The starting design was a 70-residue minibinder with three helices, modelled against the TniQ protein from Pseudomonadota. All structures here were computed, and each verdict on binding is a prediction drawn from them, not a measurement.

Target sequence: MSDHWIQFVPADPNAQPTKDAAERAVQLLSSCAPRADKVSFELKENTEFFSGLGNLSDIQCPACGVDVEHWWRGAIDRAWQTLFRDLAVTTPCCGSQTSLNDLRYIWPAAFGRFVLEAMNPDIGNTTAEQDDQLAKCLGLPLRKVLAHL

Starting binder: QFSEAFLKRVEKNYEKMVKKIEKVREKFKGKDDEKEERIEIKKAKLRFLNQVFAPGMSEDEKKFVLKLIQ

This is the structural model for those sequences.
């Protein structure tokens, strides 16, 4: 038996909602996934990576489109040395200046210091309308990460 | 044959995970809340995996980190 998560991370890796907004968003997400094992949020001091785990797939350079697998790992290791405060990267493939958060993750992934999540939500996904309502509730644009283990 | 940077990241996040799991087990010590304890332990494991999973991980690296959470 595997575990699934629907995770919402602010599009800006440094952004955090207020605790009150996060608490309201937990209630809203709970109504979207009433049979989830747990709906919760986490406010973090440092940025973390939300990889999608087993779903993590191909990653492409947003400028030239080539697969970044052979250099991405070194870039992540270097960014970790700053606790992901510095996500800037000059891509070895074409010299483009971008952010690790702005690479083309074919299966979405995110960097952030806040997450709202539903563990084993017993729904496949939230709808776009539900995603918009969650973003409005939190007051922040969001990226959705579907994680599977 | 894992890089030093990878091993350092795994070690630091593994230590954080273990300490969190210890706190969870103490929180639920003597309580009949087995489901909630299991959920909190799974959350700690998820946070660890998120910090160490990366695209381009070898199958050996994936097996290594998944074994740490068993």
């Amino acid at each position: 038996m595997s575990d699934h998560w629907i995770q919402f991370v602010p599009a800006d890796p440094n952004a955090q909602p207020t605790k009150d907004a996060a608490e309201r968003a937990v209630q809203l997400l709970s109504s979207c996934a009433p049979r989830a094992d747990k709906v919760s949020f986490e406010l973090k001091e440092n940025t973390e990576f939300f990889s999608g785990l087993g779903n993590l797939s191909d990653i492409q350079c947003p400028a030239c489109g080539v697969d970044v697998e052979h250099w991405w790992r070194g870039a992540i290791d270097r960014a970790w040395q700053t606790l992901f405060r510095d996500l800037a990267v000059t891509t070895p493939c074409c010299g483009s200046q971008t952010s690790l958060n702005d690479l083309r993750y074919i299966w979405p992934a995110a960097f952030g210091r806040f997450v709202l999540e539903a563990m084993n939500p017993d729904i496949g996904n939230t709808t776009a309308e539900q995603d918009d309502q969650l973003a409005k509730c939190l007051g922040l644009p969001l990226r959705k990460v579907l994680a599977h283990l | 044959q894992f890089s030093e940077a990878f091993l350092k990241r795994v070690e630091k996040n593994y230590e954080k995970m273990v300490k969190k799991i210890e706190k969870v087990r103490e929180k639920f010590k003597g309580k009949d809340d087995e489901k909630e304890e299991r959920i909190e332990i799974k959350k700690a494991k998820l946070r660890f995996l998120n910090q160490v999973f990366a695209p381009g991980m070898s199958e050996d690296e994936k097996k290594f980190v998944l074994k740490l959470i068993q």

The binder's second helix lay across the target's strands. Its Ile39 rested on target Lys38, Lys42 paired with Asp3, Lys43 hydrogen-bonded to Ser40, and Arg47 formed salt bridges with Glu42 and Glu117. Further along, binder Leu46 met target Trp5 and Leu53, Leu49 met Leu149, and Asn50 and Gln51 hydrogen-bonded to the target backbone at Ser51 and Phe49, respectively.

In the following loop, binder Phe53, Ala54 and Pro55 covered a hydrophobic patch made of target Leu53, Leu56, Ile59 and Trp72. The outer helices faced a helical part of the target, where binder Ala5 and Arg9 met Asp77 and binder Glu61 paired with Arg73.

## Variant 1: I69L

The change I69L, in the third helix, made no appreciable difference to the prediction. Binder Ile69 had only grazed target Leu149, and leucine made no lasting contact with the target. Exchanging similar hydrophobic side chains at the fringe of the site probably left little to gain or lose. The starting design remained the template, the best design so far and the basis for the next change.

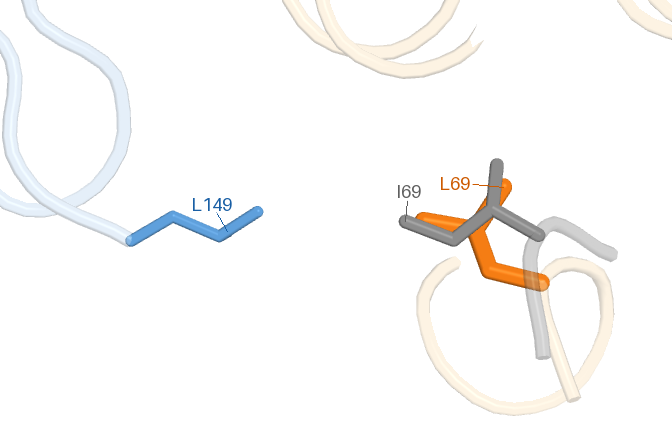
I69L beside target Leu149, with the old side chain in gray, the new one in orange and the target in blue. These views use one predicted model apiece and draw its polar contacts as dashes; some don't hold up in repeat predictions, and the text doesn't count them.

## Variant 2: N13V

The calculation was indifferent to N13V in the first helix, and the change was not kept. Valine settled against target Trp80, which the asparagine had merely brushed, while binder Gln51 lost its hydrogen bond to the backbone of target Phe49. A small hydrophobic gain may have been offset by that loss.

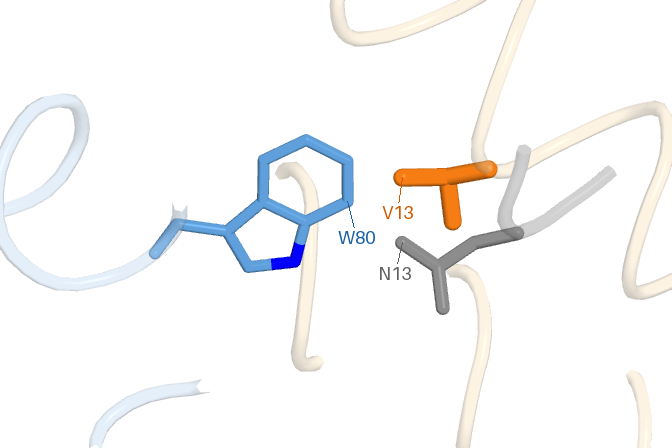
N13V and target Trp80.

## Variant 3: K42N

K42N, in the second helix, was disfavored by the calculation. Binder Lys42 had lain against target Asp3 and Met119 and formed a salt bridge with the aspartate. Asparagine is shorter and neutral, so it plausibly lacked both the reach and the charge for this site. The variant could not be placed reliably on the target, leaving its own contacts unknown.

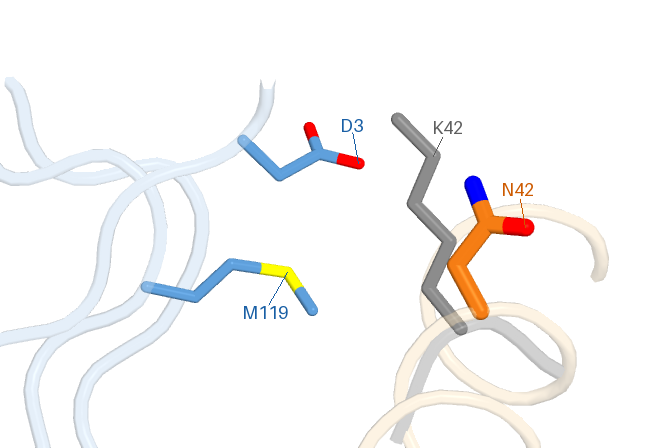
K42N laid onto the earlier design's pose, with target Asp3 and Met119.

## Variant 4: N13A

With N13A, the predicted effect was neutral and the template stayed as it was. Alanine gave up the asparagine's faint contact with target Trp80. Binder Arg9 also came away from that ring, and binder Gln51 lost its bond to the backbone of target Phe49. Since asparagine, valine and alanine fared alike, position 13 appeared to contribute little.

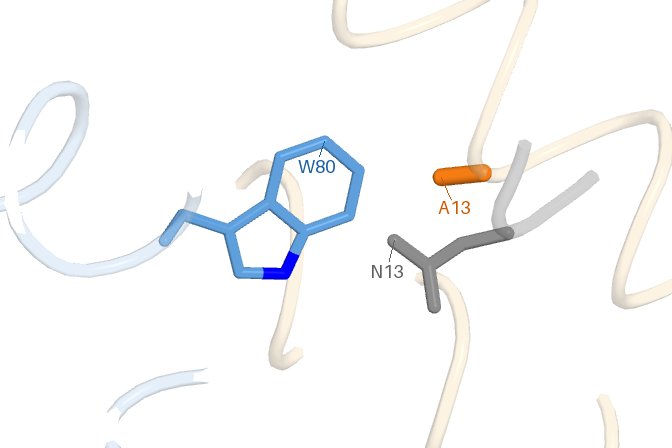
N13A and target Trp80.

## Variant 5: I39A

The predicted effect of I39A, in the second helix, was negative. Binder Ile39 had rested against target Lys38, whose long hydrocarbon stem offers a surface for nonpolar packing despite its charged tip. Alanine's methyl group was probably too small to cover it, although there was no dependable model of the new complex to confirm this.

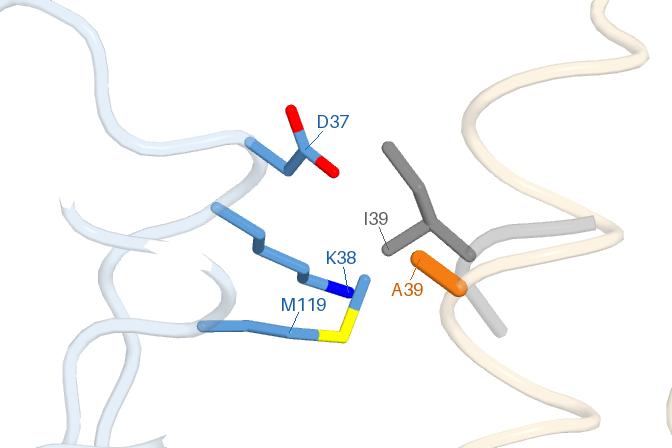
I39A with target Asp37, Lys38 and Met119.

## Variant 6: A5M

A5M, in the first helix, was favored by the calculation and became the template. Both alanine and methionine sat against target Asp77, so the position kept the same partner. The longer, flexible methionine may have covered more of the target helix, but the contacts alone did not explain the gain.

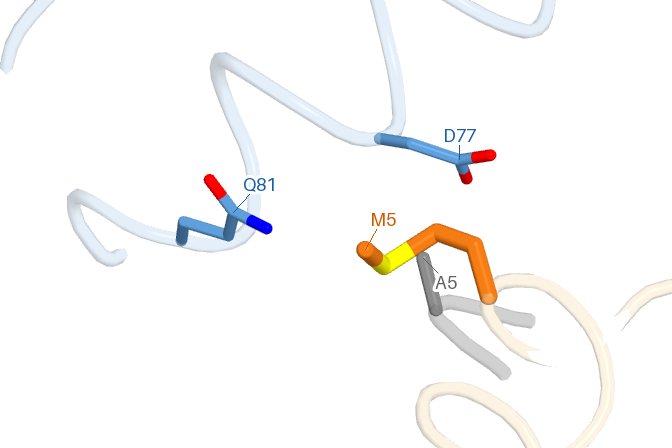
A5M with target Asp77 and Gln81.

## Variant 7: R9M

On the template carrying Met5, the first-helix change R9M had a negative predicted effect. Binder Arg9 had formed a salt bridge with target Asp77 and leaned on Trp80, while lying close to the like charge of target Arg73. Methionine would remove that repulsion but also the salt bridge. No trustworthy pose emerged, though the result suggested that arginine's attractions outweighed its awkward neighbor.

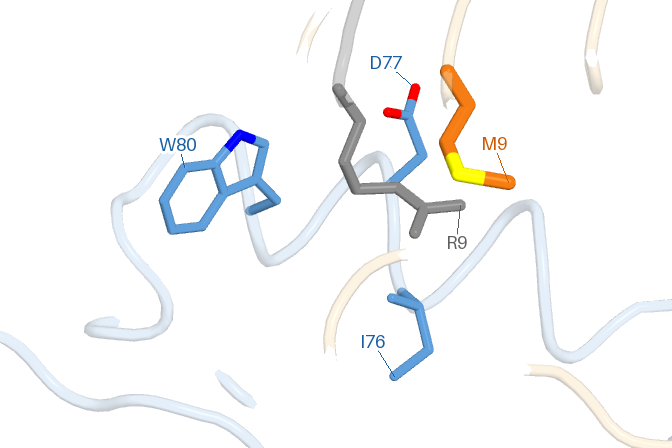
R9M with target Ile76, Asp77 and Trp80.

## Variant 8: N50W

The calculation strongly disfavored N50W, late in the second helix. In the template, binder Asn50 hydrogen-bonded to both the backbone and the side chain of target Ser51. A small amide can donate and accept hydrogen bonds at close quarters, whereas tryptophan's ring is much larger and lacks the accepting oxygen. Crowding and lost bonds were likely causes, but the variant's placement was too uncertain to show either.

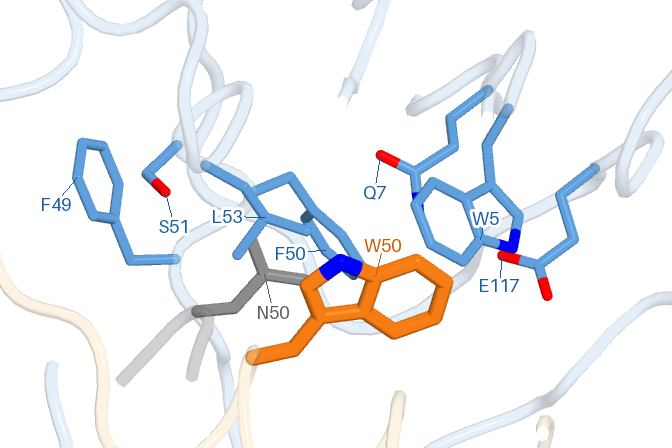
N50W among target Trp5, Gln7, Phe49, Phe50, Ser51, Leu53 and Glu117.

## Variant 9: R9A

R9A was disfavored relative to the template. Alanine only skimmed target Arg73, without arginine's salt bridge to Asp77 or its contact with Trp80. The surroundings rearranged as well: binder Met5 moved from target Asp77 to Arg73, the backbone of binder Val52 gained a hydrogen bond to Arg73, and binder Glu61 lost its salt bridge to that residue. The new contacts apparently did not repay the losses.

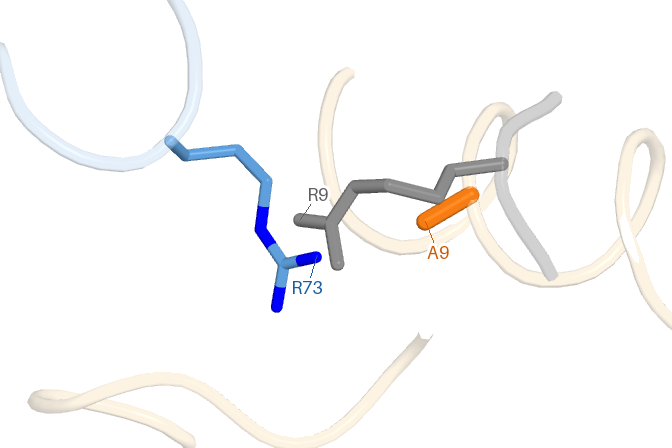
R9A near target Arg73, with the old binder laid onto the new pose.

## Variant 10: R9K

For R9K the predicted effect was negative, so the binder kept Arg9. Lysine preserved the charge that had paired with target Asp77, yet the variant had no well-defined position on the target. Taken with methionine and alanine, this suggested that neither a long side chain nor a positive charge was enough. Arginine's flat guanidinium group may be especially suited to engaging a carboxylate beside an aromatic ring such as that of target Trp80.

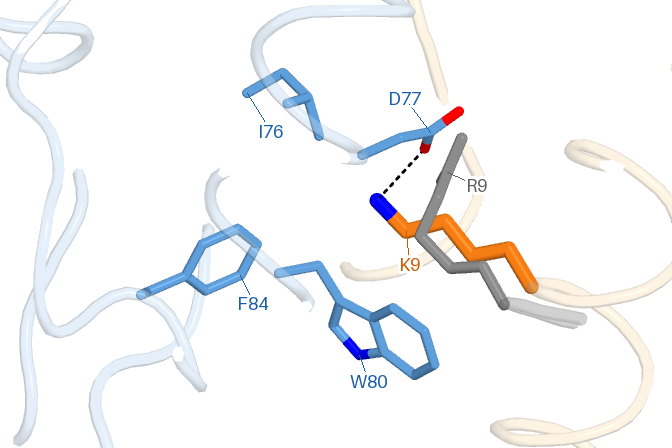
R9K with target Ile76, Asp77, Trp80 and Phe84.

## Variant 11: L46G

L46G, in the second helix, had a large positive predicted effect and joined A5M in the template. Leucine had pressed against target Trp5 and Leu53, whereas glycine kept only a glancing contact with Leu53. The gains appeared elsewhere along the helix. Binder Ile39 reached target Asp37, binder Glu40 formed a salt bridge with Lys38, and binder Arg47 came to rest on Phe50, while giving up a salt bridge with target Glu48.

Glycine usually destabilizes a helix, and removing an interface leucine usually costs hydrophobic contact. One reading is that this leucine had acted as a wedge, and that its removal let the rest of the helix fit the target more closely.

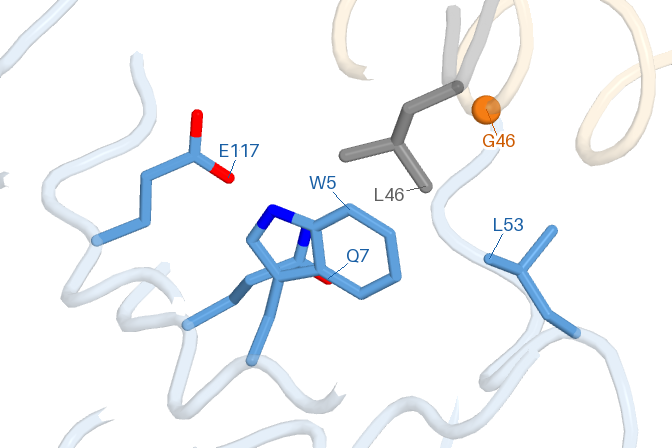
L46G with target Trp5, Gln7, Leu53 and Glu117.

## Variant 12: N50Y

Against the new template, N50Y was heavily disfavored by the calculation. Binder Asn50 had by now been hydrogen-bonding to the backbone of target Phe49 and Ser51 and to the Ser51 side chain, while nestling against Phe49 and Phe50. The tyrosine variant gave no reliable arrangement of the complex. As with tryptophan, a large ring probably could not fit where the amide had or reproduce its bonds.

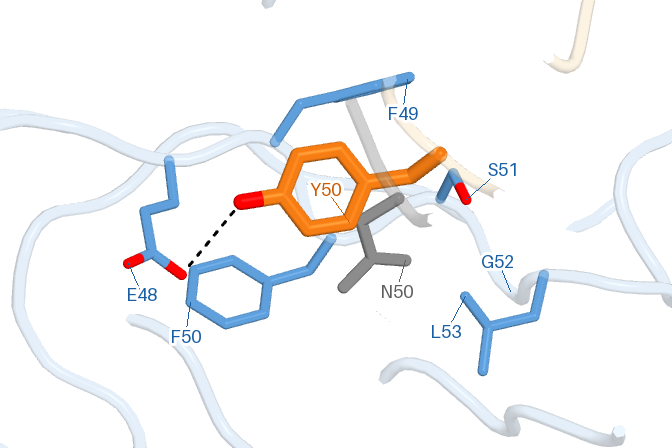
N50Y beside the target stretch from Glu48 to Leu53.

## Variant 13: R47G

The second-helix change R47G had a negative predicted effect. Binder Arg47 had bridged target Glu42 and Glu117 and lain on Phe50, despite the nearby positive charge of target Lys44. Glycine made only a marginal contact with target Glu48. Binder Asn50 also lost its bond to the backbone of target Phe49, binder Gln51 its packing against Phe49, and binder Ala54 its packing against Trp72. Losing the link to the acidic pair was the likeliest cost.

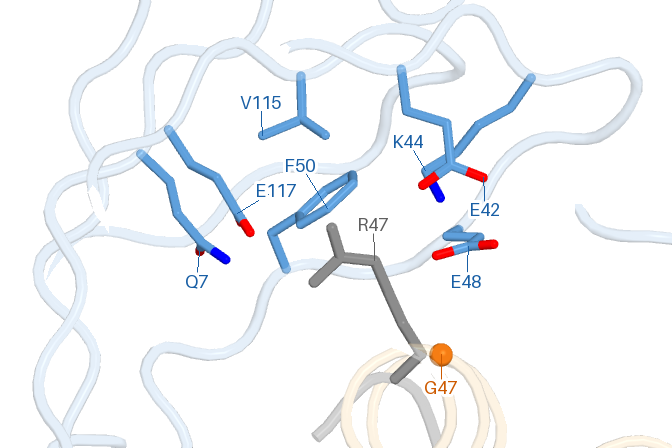
R47G with target residues including Glu42, Lys44, Glu48, Phe50 and Glu117.

## Variant 14: R47V

R47V was strongly disfavored, and the template kept its arginine. Like glycine, valine scarcely reached target Glu48 and could not form the salt bridges to Glu42 and Glu117. Binder Gln51 again came away from target Phe49. Both results pointed to a need for a long, positive side chain. The contacts did not explain the larger penalty for valine, though its branching close to the backbone may have fitted poorly.

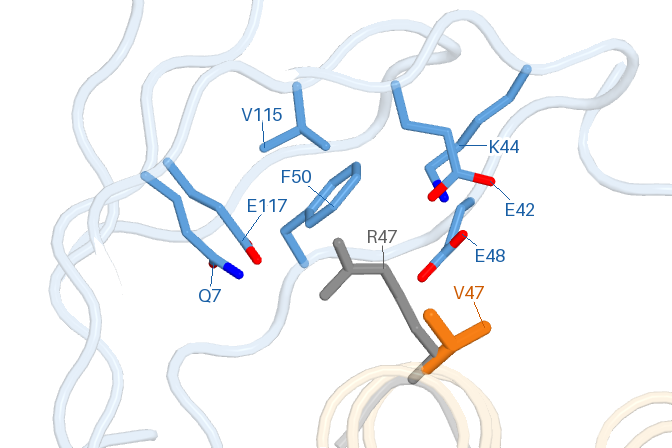
R47V with target residues including Glu42, Lys44, Glu48, Phe50 and Glu117.

## Variant 15: F53L

The calculation favored F53L, in the loop after the second helix, and the change was carried forward. Before and after, this binder position lay against the target's own Leu53. A smaller aliphatic side chain may have nested against that leucine more comfortably than a rigid ring, but the unchanged partner left the reason open.

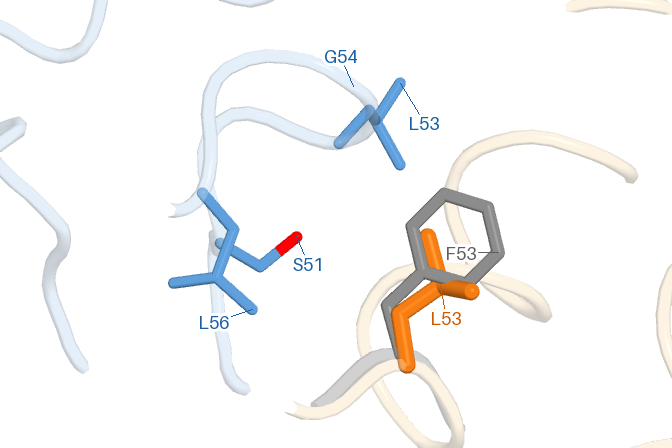
Binder change F53L with target Ser51, Leu53, Gly54 and Leu56.

## Variant 16: M57W

The predicted effect of the loop change M57W was strongly negative, and it was not kept. Tryptophan lay against target Arg73, which methionine had only brushed. However, binder Arg9 lost contact with target Ile76, and binder Leu53 parted from target Leu53. The bulky ring may have made its own contact at the price of displacing other parts of the interface.

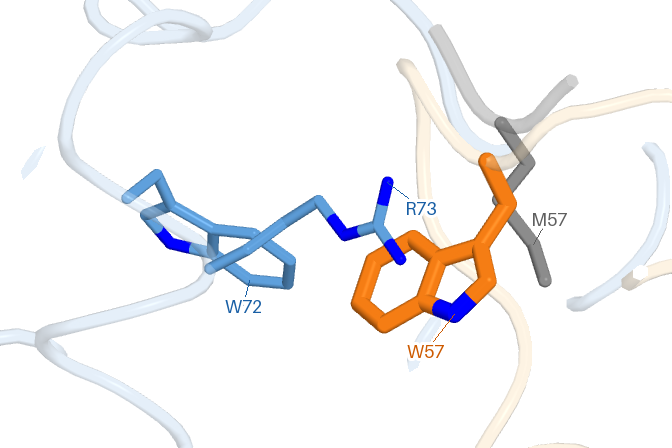
M57W with target Trp72 and Arg73.

## The resulting design

The best design combined A5M, L46G and F53L. It was strongly favored over the start, and its interface was predicted with confidence.

Final binder: QFSEMFLKRVEKNYEKMVKKIEKVREKFKGKDDEKEERIEIKKAKGRFLNQVLAPGMSEDEKKFVLKLIQ

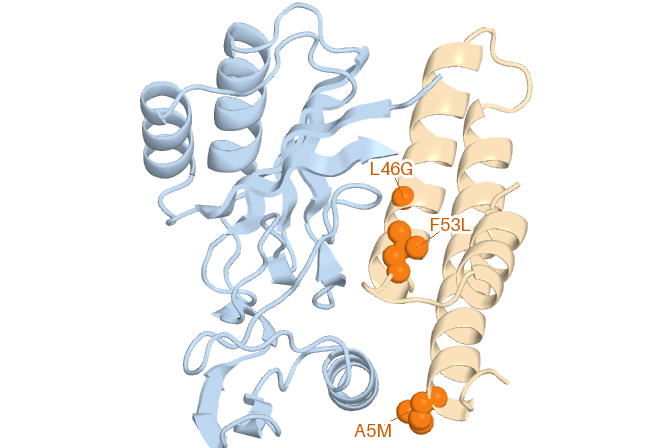
The whole final complex, with the target in pale blue, the binder in pale orange and the side chains that differ from the start as orange spheres.

## What the predictions favored

Along the target's strands, the predictions favored a helix with a sizeable hydrophobic residue at binder position 39 against target Lys38, lysine at 42 for target Asp3, and arginine at 47 for target Glu42 and Glu117. They also favored a compact asparagine at 50, bonded to the backbone of target Phe49 and Ser51. At binder position 46, glycine was much preferred to leucine, although no intermediate size was tried.

Against the target's helical face, the preferred binder residues were methionine at 5 and arginine at 9, the latter engaging target Asp77 and Trp80. Leucine at binder position 53 suited the edge of the hydrophobic patch, while positions 13 and 69 were indifferent to the changes tried. The predictions argued against shortening binder Ile39, Lys42 or Arg47, replacing Arg9 even with lysine, and placing bulky aromatic rings at 50 or tryptophan at 57.